Client: The target is LacA from Lactococcus: MKTHKIVLTSMATLLIVSGTFLPSAKPEATTKTVSTYAGSTIMWSKNVVTFTYSGGSISKSSAIQNSGAIFPLNMSQKGIRKTQSSSSMQTYVGTYTGSGGIPTPWGNANLISQTRSLRTIIHGNGSYSGGWIN

The starting nanobody, numbered sequentially, is: QVQLQESGGGLVQAGGSLRLSCAASRSISEFITMNWYRQPPGMQRELVATITSVGGTSYADSVKGRFTISRDRARNTVYLQMNSLKPEDTGVYYCNANRFAGGTLDVLSYWGQGTQVTVSS

Predicted starting complex, target first:
């Protein structure tokens, strides 16, 4: 029998007994950070999702947004939230607004803007996928 | 596909004026922004002036009060009026236009071939 046991102490005699092997009762959890990136070097959006998984299940997750644009283009982050959650799969949706604004004392002077949502799906096996929705 | 064609560059004495034109092959109302950039000899390309879809304008500090960006939507053309020209205004001037691709936040960016402006003392 192999015990992880500490035989941190001088009571090591217990370890020599028998050939019985017991696997760990708990799968080791893994924490992983993934990104769903959309756009180009001049205007881009990114969901950044960190999740902990083991044995096909997700035990916790969190997400942040990241984005950028080269002047005079602009990108703003409108929030990222979990929209679906099960033991084996979770979905995050981040919302972004892109525009060609020029700052003024009265606000942006741009007319053309678009707001789109970027989806990230994470799985209890550590895989993920994502892309623009609608 | 969008094509941008610059014209109006040339040699001019310091203190003189030039008007650059940028003709677009599609309606300029489609663009989020249209811009003039310049590349001085041996230097990086720099933004000079911007016009938005609603006619809002912005200028680099080095050209404020001397340069004016404008447009003619009927002719799908953007202009750069350059007054009180200085030798440091010498460079290749590029027209640039940007639009959203297919209802996404992906941006398509278009560039002209450039037109040379040379300001002699």
């Amino acid at each position: 029998m192999k015990t992880h046991k500490i035989v941190l102490t001088s009571m090591a005699t217990l370890l020599i007994v028998s050939g019985t092997f017991l696997p760990s009762a708990k799968p080791e959890a893994t924490t992983k950070t993934v990104s769903t990136y959309a756009g180009s070097t001049i205007m881009w959006s990114k969901n950044v999702v960190t999740f902990t998984y083991s044995g096909g299940s997700i035990s916790k997750s969190s997400a942040i947004q990241n984005s950028g644009a080269i002047f005079p283009l602009n990108m703003s982050q409108k929030g990222i939230r979990k929209t679906q959650s099960s033991s084996s799969m979770q979905t995050y949706v981040g919302t972004y607004t892109g525009s060609g604004g020029i700052p003024t004392p009265w606000g942006n002077a741009n007319l053309i803007s678009q707001t789109r949502s970027l989806r990230t799906i994470i799985h209890g096996n550590g895989s993920y996928s994502g892309g623009w929705i609608n | 596909q969008v094509q941008l064609q610059e014209s109006g560059g040339g040699l001019v004495q310091a203190g003189g004026s030039l008007r650059l034109s940028c003709a677009a092959s599609r309606s300029i109302s489609e663009f989020i922004t249209m811009n003039w950039y310049r590349q001085p000899p041996g230097m990086q390309r720099e933004l000079v002036a911007t016009i938005t879809s609603v006619g809002g304008t912005s200028y680099a500090d080095s050209v404020k009060g001397r340069f004016t960006i404008s447009r003619d939507r009927a002719r799908n053309t953007v202009y750069l009026q350059m007054n009180s020209l200085k030798p440091e205004d010498t460079g290749v001037y590029y027209c640039n236009a940007n639009r959203f691709a297919g209802g996404t936040l992906d941006v398509l960016s278009y560039w002209g071939q450039g037109t040379q402006v040379t300001v002699s003392s």

Consultant: All structures and binding effects here are computed predictions rather than measurements.

Client: What happens with glycine 56 to leucine in CDR2, plus leucine 105 to tyrosine in CDR3?

Consultant: Predicted affinity decreases. Originally, Gly56 grazes target Ile102, while Leu105 nestles among target Met75, Tyr96, Gln114, Arg116 and Trp132. The variant cannot be placed reliably; either larger side chain might crowd the interface.

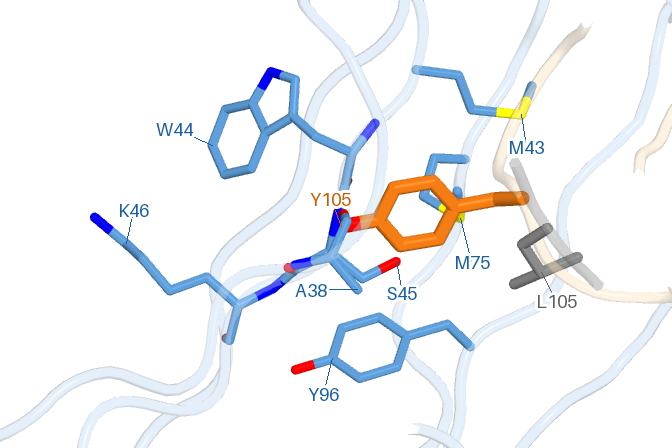
Leucine 105 to tyrosine, overlaid on the earlier pose near target Met75 and Tyr96, with the old side chain gray, the new orange and target residues blue. Throughout, dashed lines are the polar contacts of just the one model drawn; the discussion ignores those that don't recur across predictions.

Client: And phenylalanine 100 to tyrosine with glycine 103 to tyrosine, both in CDR3?

Consultant: The pair is inferior by the score. Phe100 normally lies against target Gly98, Ile112, Ser113 and Gln114, and Gly103 makes a backbone hydrogen bond with target Arg116. The new pose is uncertain, and neither change can be singled out.

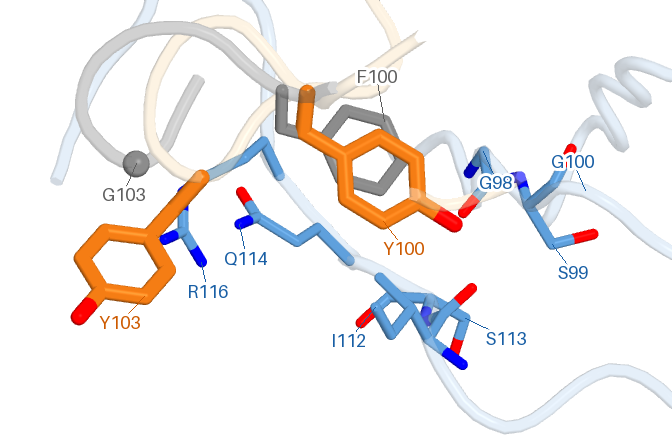
Phenylalanine 100 and glycine 103 to tyrosine, overlaid near target Gly98, Gln114 and Arg116.

Client: What about threonine 52 to isoleucine in CDR2?

Consultant: It is predicted to diminish binding. Thr52 rests against target Ile102, yet isoleucine yields no dependable pose. Perhaps this spot prefers a polar group.

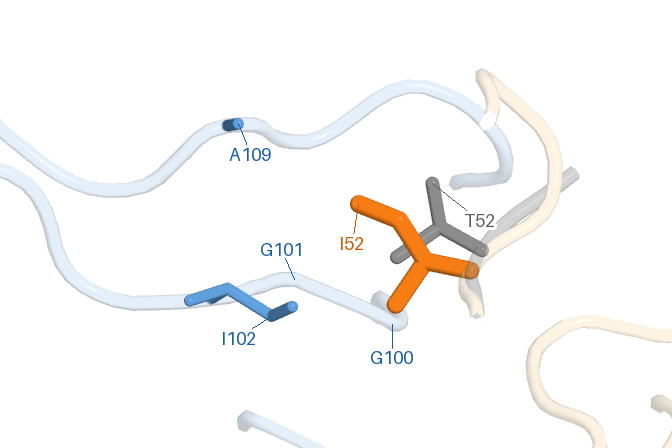
Threonine 52 to isoleucine, near target Gly100 and Ile102.

Client: Isoleucine 32 to tryptophan in CDR1, with valine 107 to tyrosine in CDR3?

Consultant: Predicted affinity decreases sharply. Ile32 meets target Leu73, Ser99 and Gly100; Val107 meets target Ile42, Met43 and Leu73. The variant's placement is unresolved, possibly because one or both rings are too bulky.

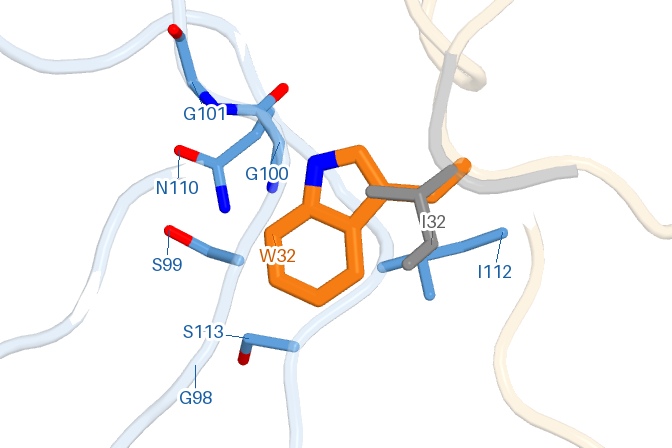
Isoleucine 32 to tryptophan, overlaid near target Ser99 and Gly100.

Client: How does threonine 33 to lysine in CDR1 fare?

Consultant: It is inferior by the score, with no trustworthy pose. Thr33 sits against target Pro72 and Gly100, which offer no opposite charge for a long, positive side chain.

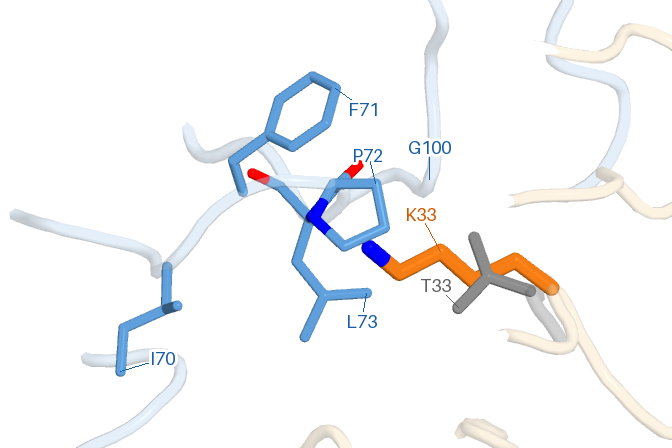
Threonine 33 to lysine, overlaid near target Pro72 and Gly100.

Client: And serine 53 to arginine in CDR2?

Consultant: That is predicted to diminish binding greatly. Ser53 lies against Ile112 in a target helix. Arginine leaves the pose uncertain, suggesting limited room.

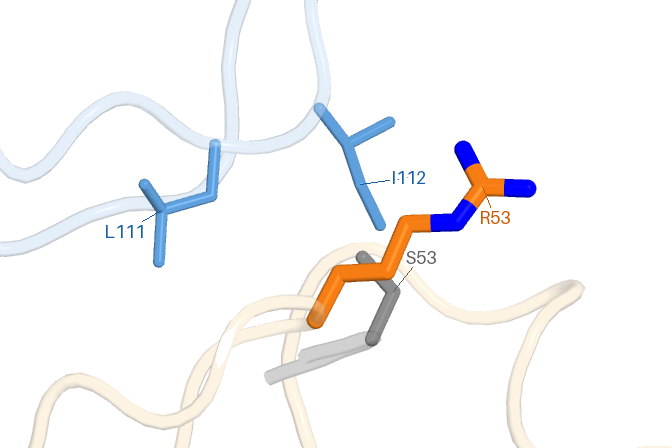
Serine 53 to arginine, beside target Leu111 and Ile112.

Client: Suppose we combine serine 53 to asparagine with CDR3's asparagine 98 to arginine and phenylalanine 100 to tyrosine?

Consultant: The variant is far inferior by the score and lacks a reliable pose. Besides altering the contacts of Ser53 and Phe100, it adds charge where Asn98 skims hydrophobic target Ile42 and Leu73. That could be costly, but the effects are inseparable.

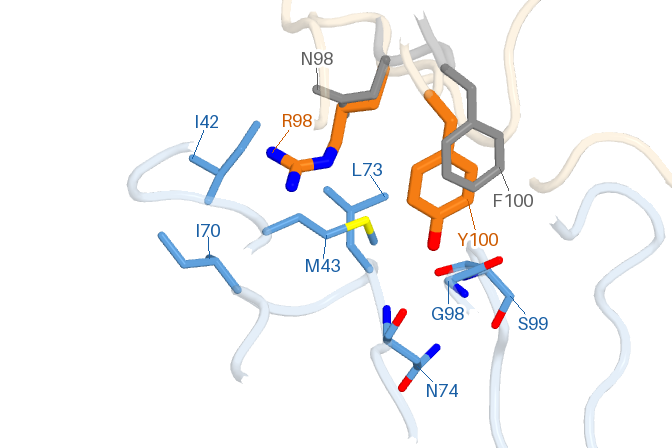
Asparagine 98 to arginine and phenylalanine 100 to tyrosine, overlaid near target Ile42, Leu73 and Gly98.

Client: What does leucine 105 to isoleucine do alone?

Consultant: Predicted affinity decreases steeply, and no convincing pose emerges. Isoleucine is equally large but branches nearer the backbone, so the pocket around target Met75, Tyr96 and Trp132 appears to select for leucine's shape.

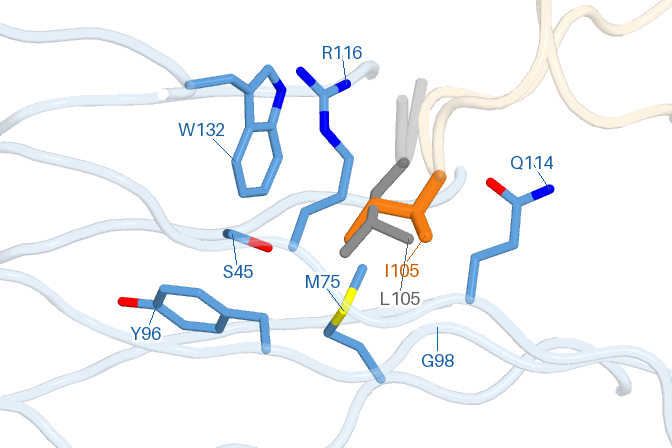
Leucine 105 to isoleucine, among target Met75, Tyr96 and Trp132.

Client: And threonine 52 to asparagine?

Consultant: This is predicted to boost binding and becomes the running best. Where threonine simply touches target Ile102, asparagine keeps that contact, reaches Leu111 and hydrogen-bonds to the backbone of Gly100 and Ile102. Its amide plausibly satisfies backbone groups that isoleucine cannot. Binder Ser58 and Asn98 also settle against target Phe71 and Leu73, respectively.

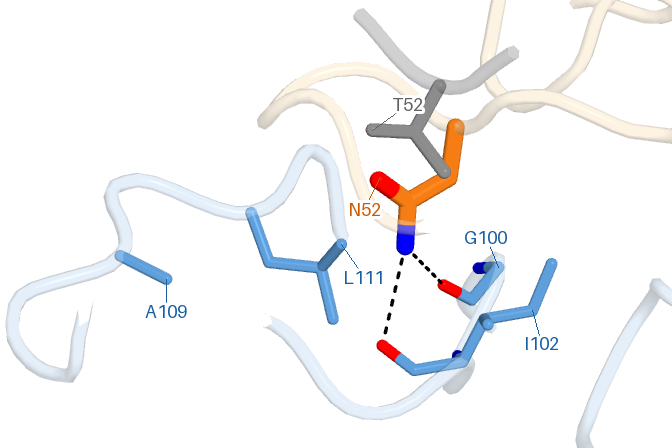
Threonine 52 to asparagine, near target Gly100, Ile102 and Leu111.

Client: On that design, serine 53 to leucine?

Consultant: It is far inferior by the score, with an unresolved pose. In the running best, Ser53 hydrogen-bonds to the backbone of target Ile112. Leucine has no hydroxyl and, like arginine, may be too large.

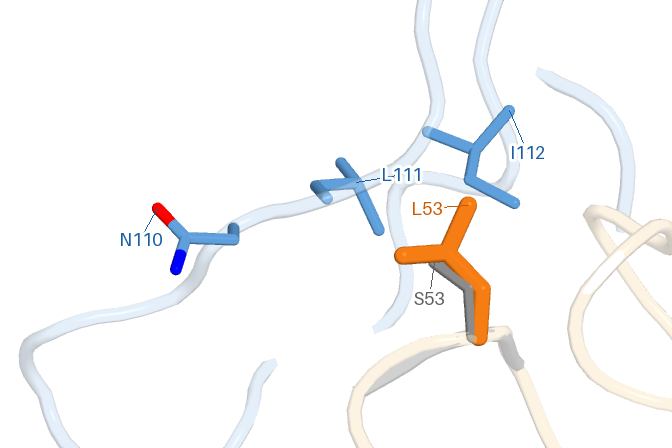
Serine 53 to leucine, overlaid near target Leu111 and Ile112.

Client: What about phenylalanine 100 to tryptophan?

Consultant: Predicted affinity decreases. Tryptophan keeps target Gly98 and Gln114 and picks up Met43, but loses Ile112 and Ser113. The larger ring seems to fit less well.

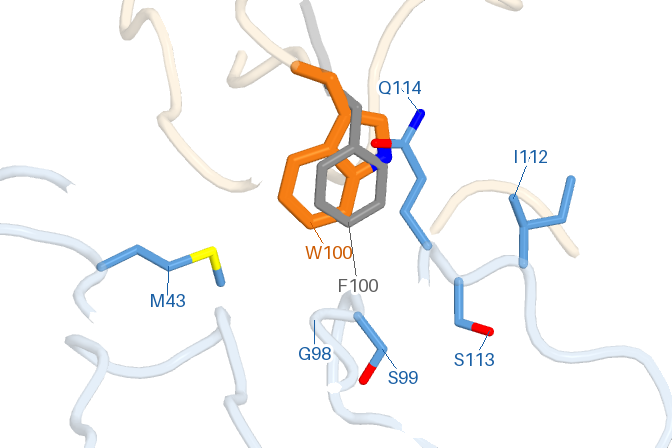
Phenylalanine 100 to tryptophan, near target Met43, Gly98 and Gln114.

Client: Glycine 55 to isoleucine in CDR2, with glycine 103 to glutamine?

Consultant: Together they are predicted to diminish binding. Ile55 reaches target Trp106, where glycine had no lasting contact. Gln103, however, loses the backbone hydrogen bond to target Arg116 and only brushes it and Gln114, which may outweigh the gain.

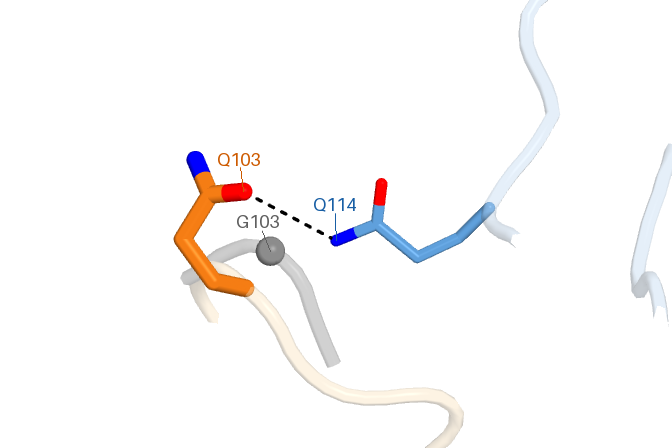
Glycine 103 to glutamine, beside target Gln114.

Client: How about isoleucine 32 to asparagine, glycine 56 to isoleucine and serine 58 to phenylalanine, across CDR1 and CDR2?

Consultant: Predicted affinity decreases substantially, and the pose is undetermined. Beforehand, Ile32 contacts target Leu73 and Ser99, Gly56 skirts target Ile102 through Thr104, and Ser58 meets target Phe71. Lost hydrophobic contact or added bulk could be responsible.

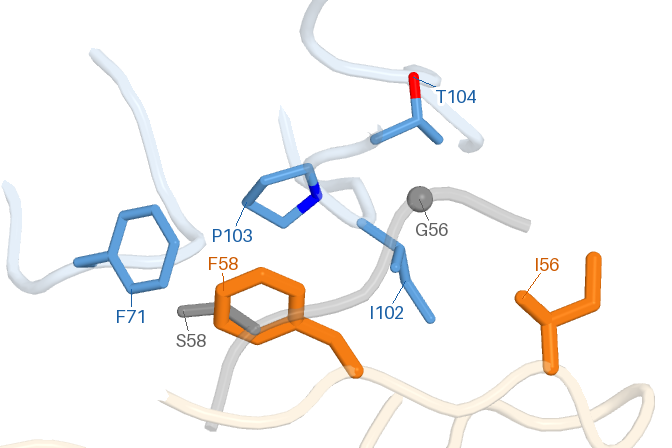
Glycine 56 to isoleucine and serine 58 to phenylalanine, near target Phe71, Ile102 and Pro103.

Client: And valine 54 to alanine in CDR2?

Consultant: It is superior by the score and becomes the running best. Valine touches target Asn110 and Leu111, alanine only Leu111. The contacts do not explain the gain, though a smaller side chain might ease crowding.

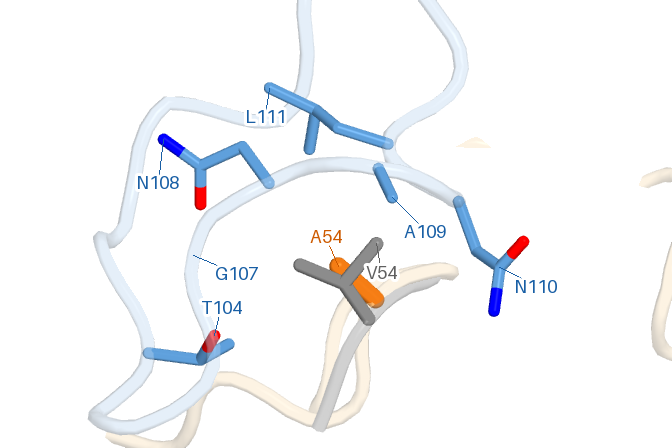
Valine 54 to alanine, near target Asn110 and Leu111.

Client: In CDR3, what about asparagine 98 to phenylalanine, alanine 101 to arginine and glycine 102 to serine?

Consultant: Predicted affinity increases, so all three join the running best. Phe98 extends asparagine's contact with target Leu73 to Ile42 and Pro72, a hydrophobic patch suited to a ring. Position 101 stays unengaged, and Ser102 gives up glycine's faint touch on target Gln114.

Elsewhere, binder Phe100 gains target Met43 and binder Leu105 gains target Thr97, while Asn52 loses its bond to target Ile102. Phe98 is a plausible contributor, but no variant isolates it.

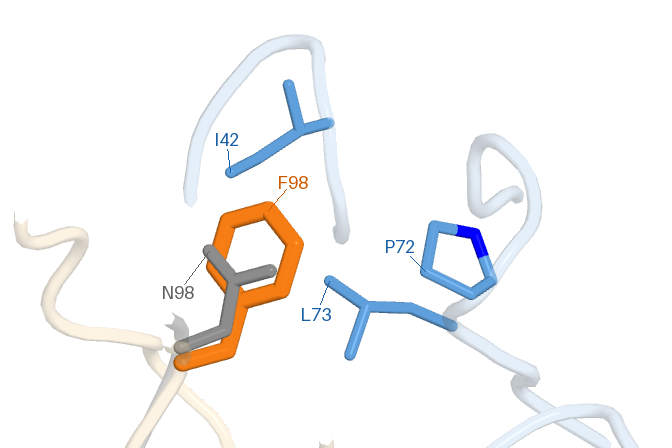
Asparagine 98 to phenylalanine, beside target Ile42, Pro72 and Leu73.

Client: And phenylalanine 31 to isoleucine in CDR1, with phenylalanine 100 to tyrosine?

Consultant: The pair is predicted to boost binding and is carried forward. Ile31 drops a marginal contact with target Ile112. Tyr100 keeps target Gln114, leaves Met43 and Ile112, and hydrogen-bonds to the backbone of Gly98 and Ser99, presumably through its hydroxyl. Binder Asn52 recovers a bond to target Gly100, while Ser53 loses its bond to target Ile112.

Tyr100 also appears in two inferior variants, so its value may depend on the accompanying changes.

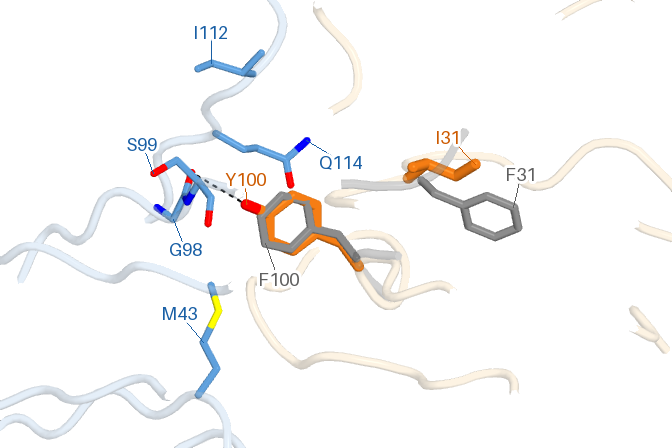
Phenylalanine 31 to isoleucine and phenylalanine 100 to tyrosine, near target Gly98, Ser99 and Ile112.

Client: What about threonine 33 to aspartate, phenylalanine 98 to tryptophan and leucine 105 to isoleucine?

Consultant: This variant is far inferior by the score, without a credible pose. It puts charge by target Pro72 and Gly100, enlarges the ring against target Ile42 and Leu73, and reshapes the side chain by target Tyr96 and Trp132. Ile105 is costly alone, though the others may contribute.

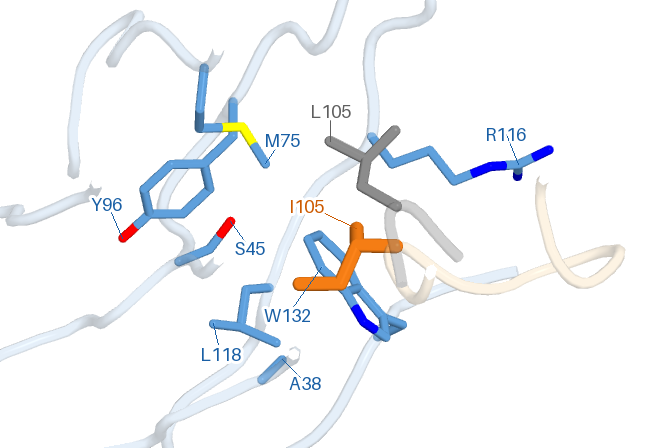
Leucine 105 to isoleucine, overlaid near target Met75, Tyr96 and Trp132.

Client: Which design is best overall?

Consultant: The one carrying Ile31, Asn52, Ala54, Phe98, Tyr100, Arg101 and Ser102. It is far superior to the start by the score, with a confidently predicted interface. Its sequence is: QVQLQESGGGLVQAGGSLRLSCAASRSISEIITMNWYRQPPGMQRELVATINSAGGTSYADSVKGRFTISRDRARNTVYLQMNSLKPEDTGVYYCNAFRYRSGTLDVLSYWGQGTQVTVSS

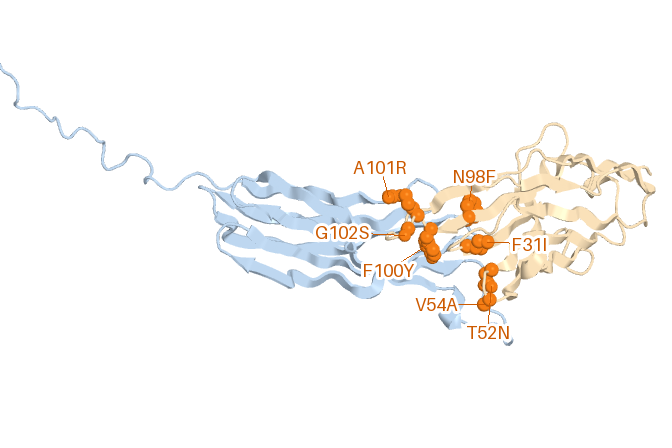
The final complex, with the target pale blue, the binder pale orange and side chains differing from the start as orange spheres.

Client: So what does this target want from a binder?

Consultant: The predictions favor closely fitting hydrophobic side chains. Binder Leu105 fills the pocket on the target's strands around Met75, Tyr96 and Trp132. Binder Ile32, Phe98 and Val107 converge on target Leu73, while Thr33 and framework Leu47 and Thr50 cover target Pro72.

They also favor polar groups that reach the target's backbone: binder Asn52 to Gly100, Tyr100 to Gly98 and Ser99, and Asp106 to Gly39, with a further bond to Trp132.

In the binder, they favor keeping positions 53 and 54 small, and avoiding isoleucine at 52 or 105, lysine at 33 and tryptophan at 100. Replacing Gly56 or Gly103 with something larger also looks unfavorable, though that evidence comes only from combined changes.